Refining a nanobody against a winged helix-turn-helix protein

The target is a winged helix-turn-helix domain-containing protein from Bacillales, possibly just one domain of it.

Target sequence: MACMTDTGHLSESAKKLLKSIEKDNLTAQEISKKVGLPLFKVRSSLREMEELDLVVKDGDKFKMAPRAKEYFG

Starting nanobody, numbered sequentially along the chain: DVQLVESGGGLVQAGGSLRLSCAASGFTSIPVIEYWGRQAPGKGREWVSGIIVPTGRTAYASSVKGRFTISRDNAKNTLYLQMNNLKPEDTALYYCVKIVLERDPSTGELRPRKYWGQGTQVTVSS

Everything said here about structures and binding comes from computational prediction rather than measurement.

We look first at I99L. The predicted call: binding is about the same. In the binder's CDR3, I99 rests against target L52. Leucine keeps that contact and reaches target D53, while binder P112 also meets L52. These similarly sized hydrophobic side chains seem to serve equally well, and the starting sequence remains the working design.

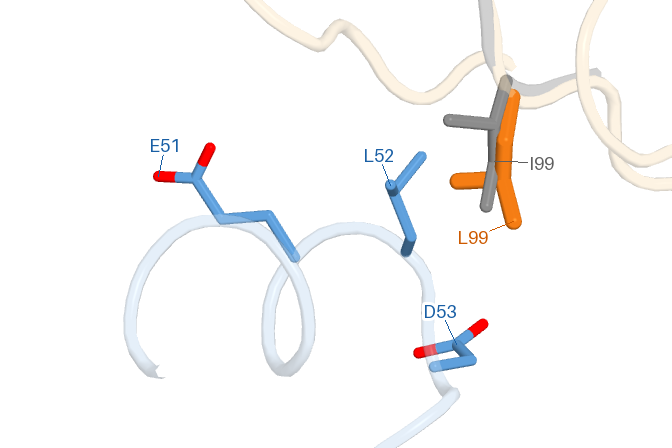
I99L beside target E51, L52 and D53, with the old side chain gray, the new one orange and target residues blue. Only one of the repeated predictions is pictured each time, with dashes for its possible hydrogen bonds; the text goes by what most predictions agree on, which may be fewer bonds.

I33V versus the working design, in predicted binding: a large advantage to the working design. In CDR1, I33 lies against target L54, and with valine the complex can no longer be modelled confidently. Valine is just one carbon smaller, which suggests a close hydrophobic fit here. I33 stays.

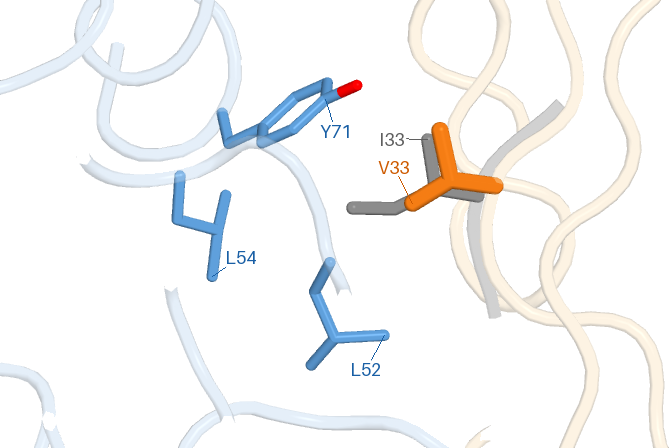
I33V with target L52, L54 and Y71.

Introduced into the binder, L101F gives an improved predicted affinity. In CDR3, leucine contacts target M4, whereas phenylalanine covers both M4 and D6. A broad aromatic ring plausibly makes a better partner for the flexible methionine in this loop. Other binder residues adjust: I30 takes over from L110 against target D6, I52 reaches G8, and I33 trades L54 for Y71. L101F joins the working design.

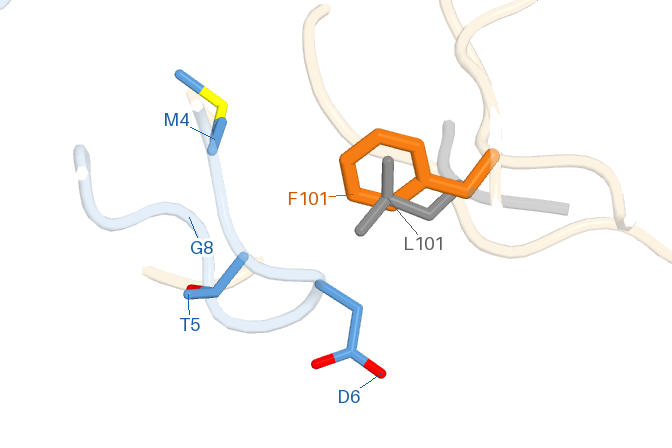
L101F with target M4, T5, D6 and G8.

Next we look at Y35G. The predicted call: binding is greatly reduced. This CDR1 tyrosine leans on target D53 and hydrogen-bonds to both D53 and R67. Glycine removes the ring and hydroxyl together, probably leaving a gap, and no reliable binding arrangement emerges. We keep Y35.

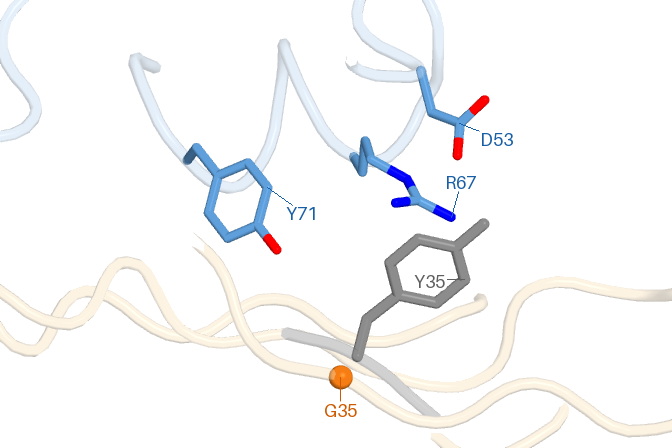
Y35G with target D53, R67 and Y71.

I33V versus the working design, now with F101 present: predicted binding again strongly favors the working design. Isoleucine sits against target Y71, but valine only grazes Y71 and M4. Binder I30 also loses target D6, W47 loses E70, and Y35 loses its hydrogen bond to R67. A small change in fit apparently spreads across the interface, and the edit is dropped.

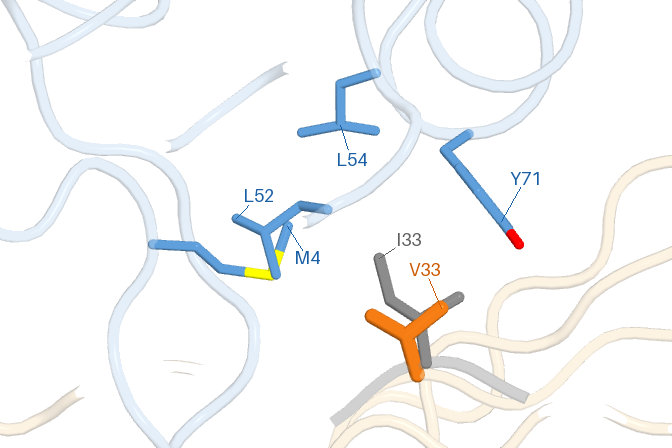
I33V with target M4, L52, L54 and Y71.

Placed in the binder, F101V gives a severely compromised predicted affinity. The ring that covered target M4 and D6 is gone, and the model finds no convincing complex. With phenylalanine ahead of leucine and valine far behind phenylalanine, this position seems to reward hydrophobic reach. F101 stays.

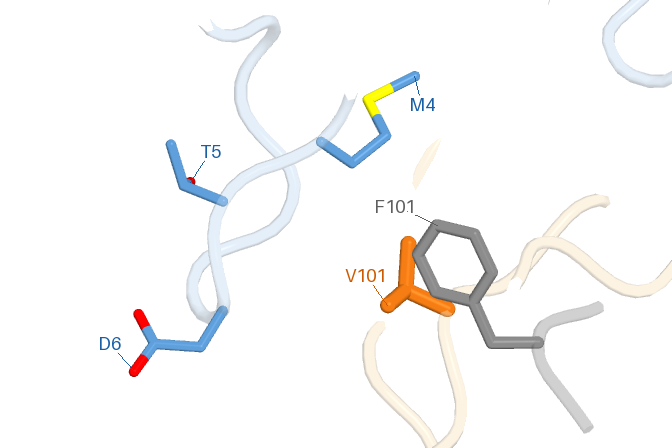
F101V with target M4, T5 and D6.

We turn to R111D. The predicted call: binding falls sharply. In CDR3, R111 forms a salt bridge with target E51 but also sits near the positive target R47. Aspartate might seem to suit R47, yet it yields no trustworthy complex. Being short and negative, it probably sacrifices more at E51 than it could gain, so we keep R111.

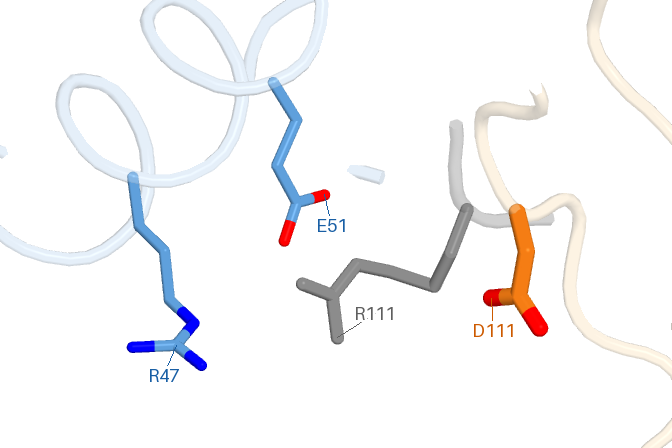
R111D with target R47 and E51.

I52M versus the working design, in computed binding: the working design wins by a wide margin. In CDR2, I52 nestles against target G8 and Y71, while the methionine variant has no dependable placement. Both residues are hydrophobic, so the compact, branched shape of isoleucine may be what counts. I52 remains.

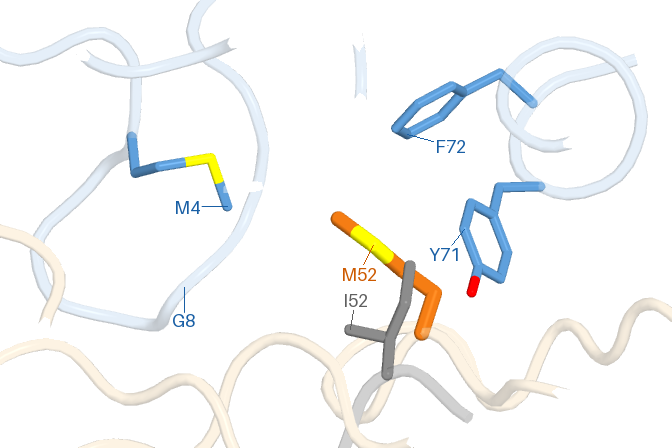
I52M with target M4, G8, Y71 and F72.

Introduced into the binder, K114E gives a much weaker predicted affinity. This CDR3 lysine lies along target D53 and forms a salt bridge with it. Glutamate would bring negative charge to an already acidic stretch, likely turning attraction into repulsion. The variant cannot be positioned with confidence and is set aside.

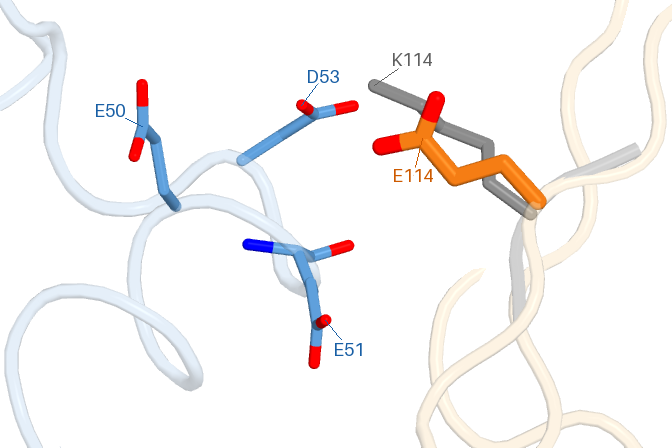
K114E laid onto the earlier design's pose, with target E50, E51 and D53.

Now we look at Y35N. The predicted call: binding is much reduced. Asparagine hydrogen-bonds to target Y71, as does the backbone of binder I51, but the tyrosine's bonds to D53 and R67 disappear. Binder I99 loses D53 too. Taken with the glycine result, this suggests that the position needs tyrosine's bulk or reach, so Y35 stays.

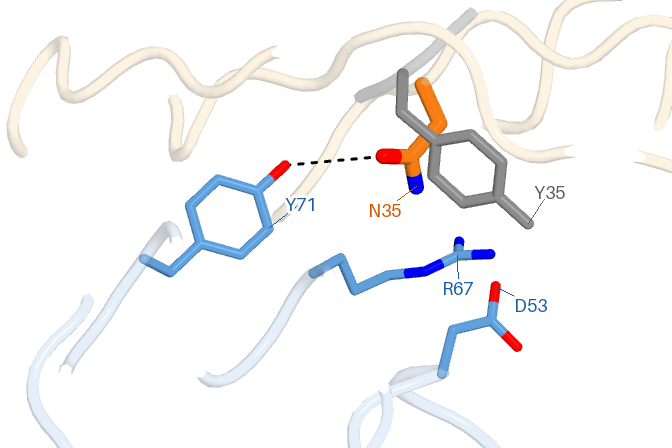
Y35N with target D53, R67 and Y71.

I33L versus the working design, in predicted binding: the working design is far ahead. Leucine keeps target Y71 and adds M4 and L52. However, binder I30 loses target D6, P54 loses G8, and Y35 no longer bonds to R67. Moving the side chain's branch point may unsettle its neighbors, despite the added contacts. We keep isoleucine.

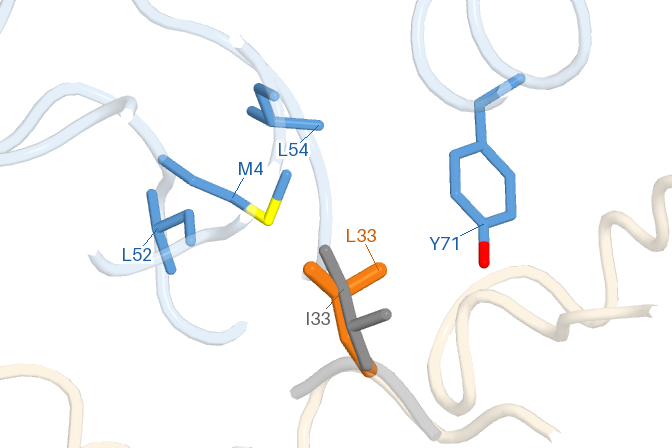
I33L with target M4, L52, L54 and Y71.

Built into the binder, I99W gives a greatly diminished predicted affinity. Isoleucine fits against target L52 and D53, whereas tryptophan leaves the complex's arrangement uncertain. Since leucine was tolerated earlier, the likely problem is too much bulk for the space. I99 is retained.

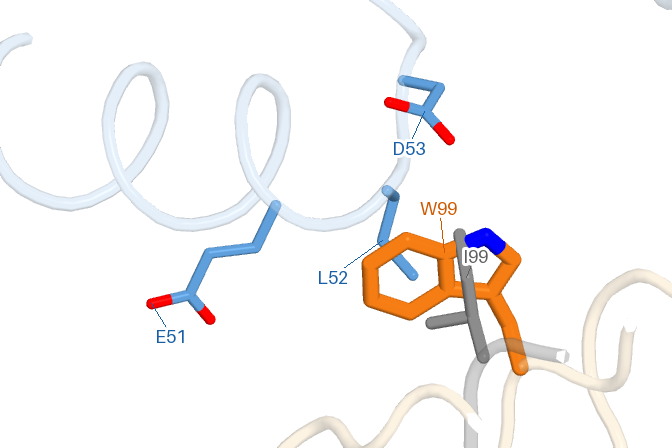
I99W with target E51, L52 and D53.

We look next at K114Y. The predicted call: binding drops steeply. Tyrosine cannot reproduce the lysine's salt bridge to target D53, and no credible complex results. With neutral and negative replacements both faring badly, the positive charge itself probably matters. K114 stays.

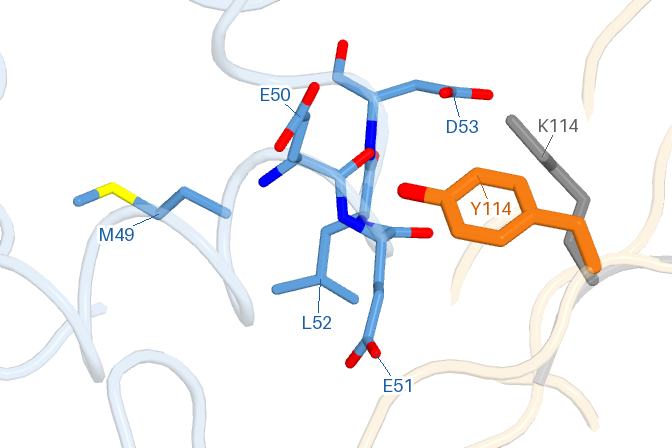
K114Y laid onto the earlier design's pose, with target M49, E50, E51, L52 and D53.

P54G versus the working design, in predicted binding: advantage to the variant. In CDR2, proline presses on target T7 and G8, while glycine only brushes T7. Binder T55 gains target H9, but I30 loses D6, I33 loses Y71, and Y35 loses its bond to R67. These contacts alone do not explain the gain; perhaps flexible glycine lets CDR2 settle more comfortably against the target loop. P54G joins L101F in the working design.

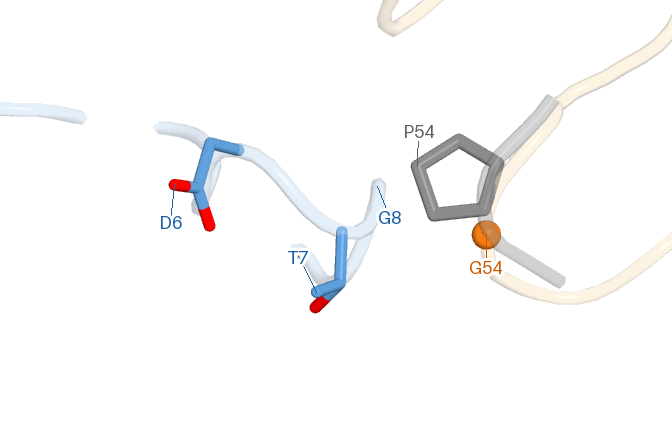
P54G with target D6, T7 and G8.

Introduced into the binder, I33W gives a far poorer predicted affinity. Isoleucine now contacts target M4 and L52. Tryptophan spreads across M4, G8, L10, L54, R67 and F72 and hydrogen-bonds to the G8 backbone. Binder Y35, W47 and I51 gain contacts as well, but T55 loses target H9 and R111 loses its salt bridge to E51. The large ring may shift the whole binder, again suggesting that fit matters more than added contact. I33 stays.

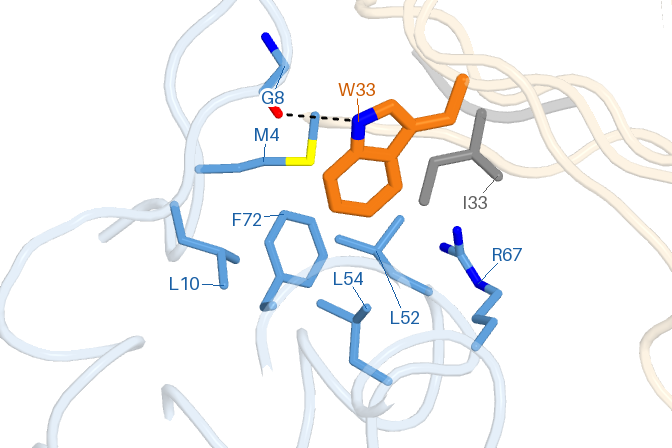
I33W with target M4, G8, L10, L52, L54, R67 and F72.

This step looks at I51E. The predicted call: binding is greatly weakened. In CDR2, I51 makes only glancing contact with target Y71, so the interface hardly explains why the glutamate variant lacks a reliable placement. This position usually faces the nanobody's core, where a charge could disturb the loop's support. The edit is discarded.

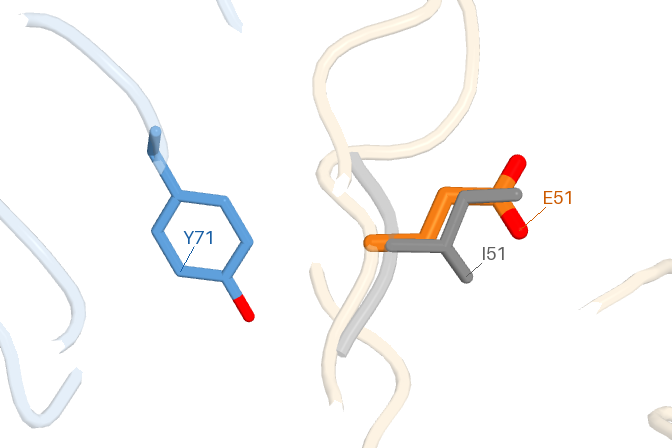
I51E laid onto the earlier design's pose, with target Y71.

T55D versus the working design, in computed binding: the variant comes out ahead. Both side chains at this CDR2 position rest against target H9, and aspartate may complement histidine better, especially if the histidine is protonated. Binder W47 gains target E70 and Y71, and the I51 backbone hydrogen-bonds to Y71. Meanwhile I52 loses target G8, F101 loses D6, and Y35 loses its bond to D53, so the benefit may reflect a broader resettling. T55D is carried forward.

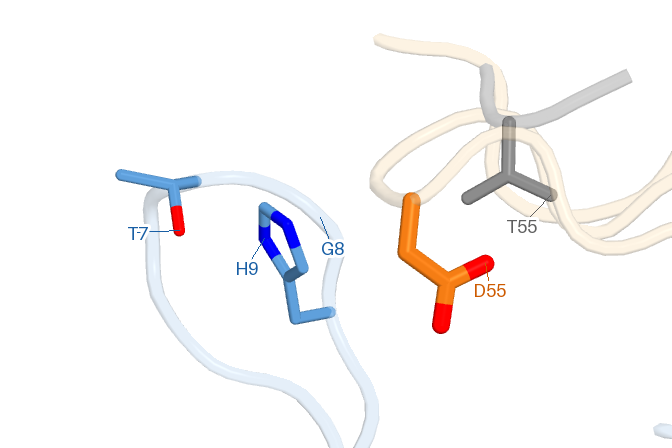
T55D with target T7, G8 and H9.

The best design overall is L101F+P54G+T55D, with a confidently modelled interface and far better predicted binding than the start.

Final sequence: DVQLVESGGGLVQAGGSLRLSCAASGFTSIPVIEYWGRQAPGKGREWVSGIIVGDGRTAYASSVKGRFTISRDNAKNTLYLQMNNLKPEDTALYYCVKIVFERDPSTGELRPRKYWGQGTQVTVSS

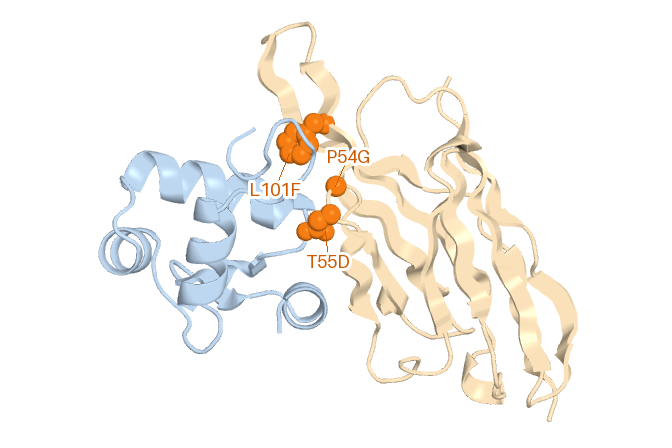
The whole final complex, with the target pale blue, the binder pale orange and side chains that differ from the start as orange spheres.

For this target, the predictions favor closely fitted hydrophobic side chains over M4, L52 and L54. Binder position 101 does best with phenylalanine, which finally contacts target M1, M4, E48 and L52. Position 33 favors isoleucine over valine, leucine and tryptophan, while 99 accepts isoleucine or leucine but not tryptophan. Nearby, the target's acidic residues call for positive partners: binder R111 for E51 and K114 for D53.

Around target Y71 and F72, the predictions favor keeping binder I52 branched and I51 hydrophobic. Binder W47, R57 and A59 also meet Y71, and K65 pairs with target E70, although no step tests them. Against the target's G8 and H9, glycine at binder position 54 makes backbone hydrogen bonds, and aspartate is favored at 55. Y35 is worth keeping over small replacements, even though its hydrogen bonds are absent from the final model.

The predictions argue against shrinking or overfilling the hydrophobic positions, removing the positive charge at binder 111 or 114, and judging an edit by how many new contacts it makes.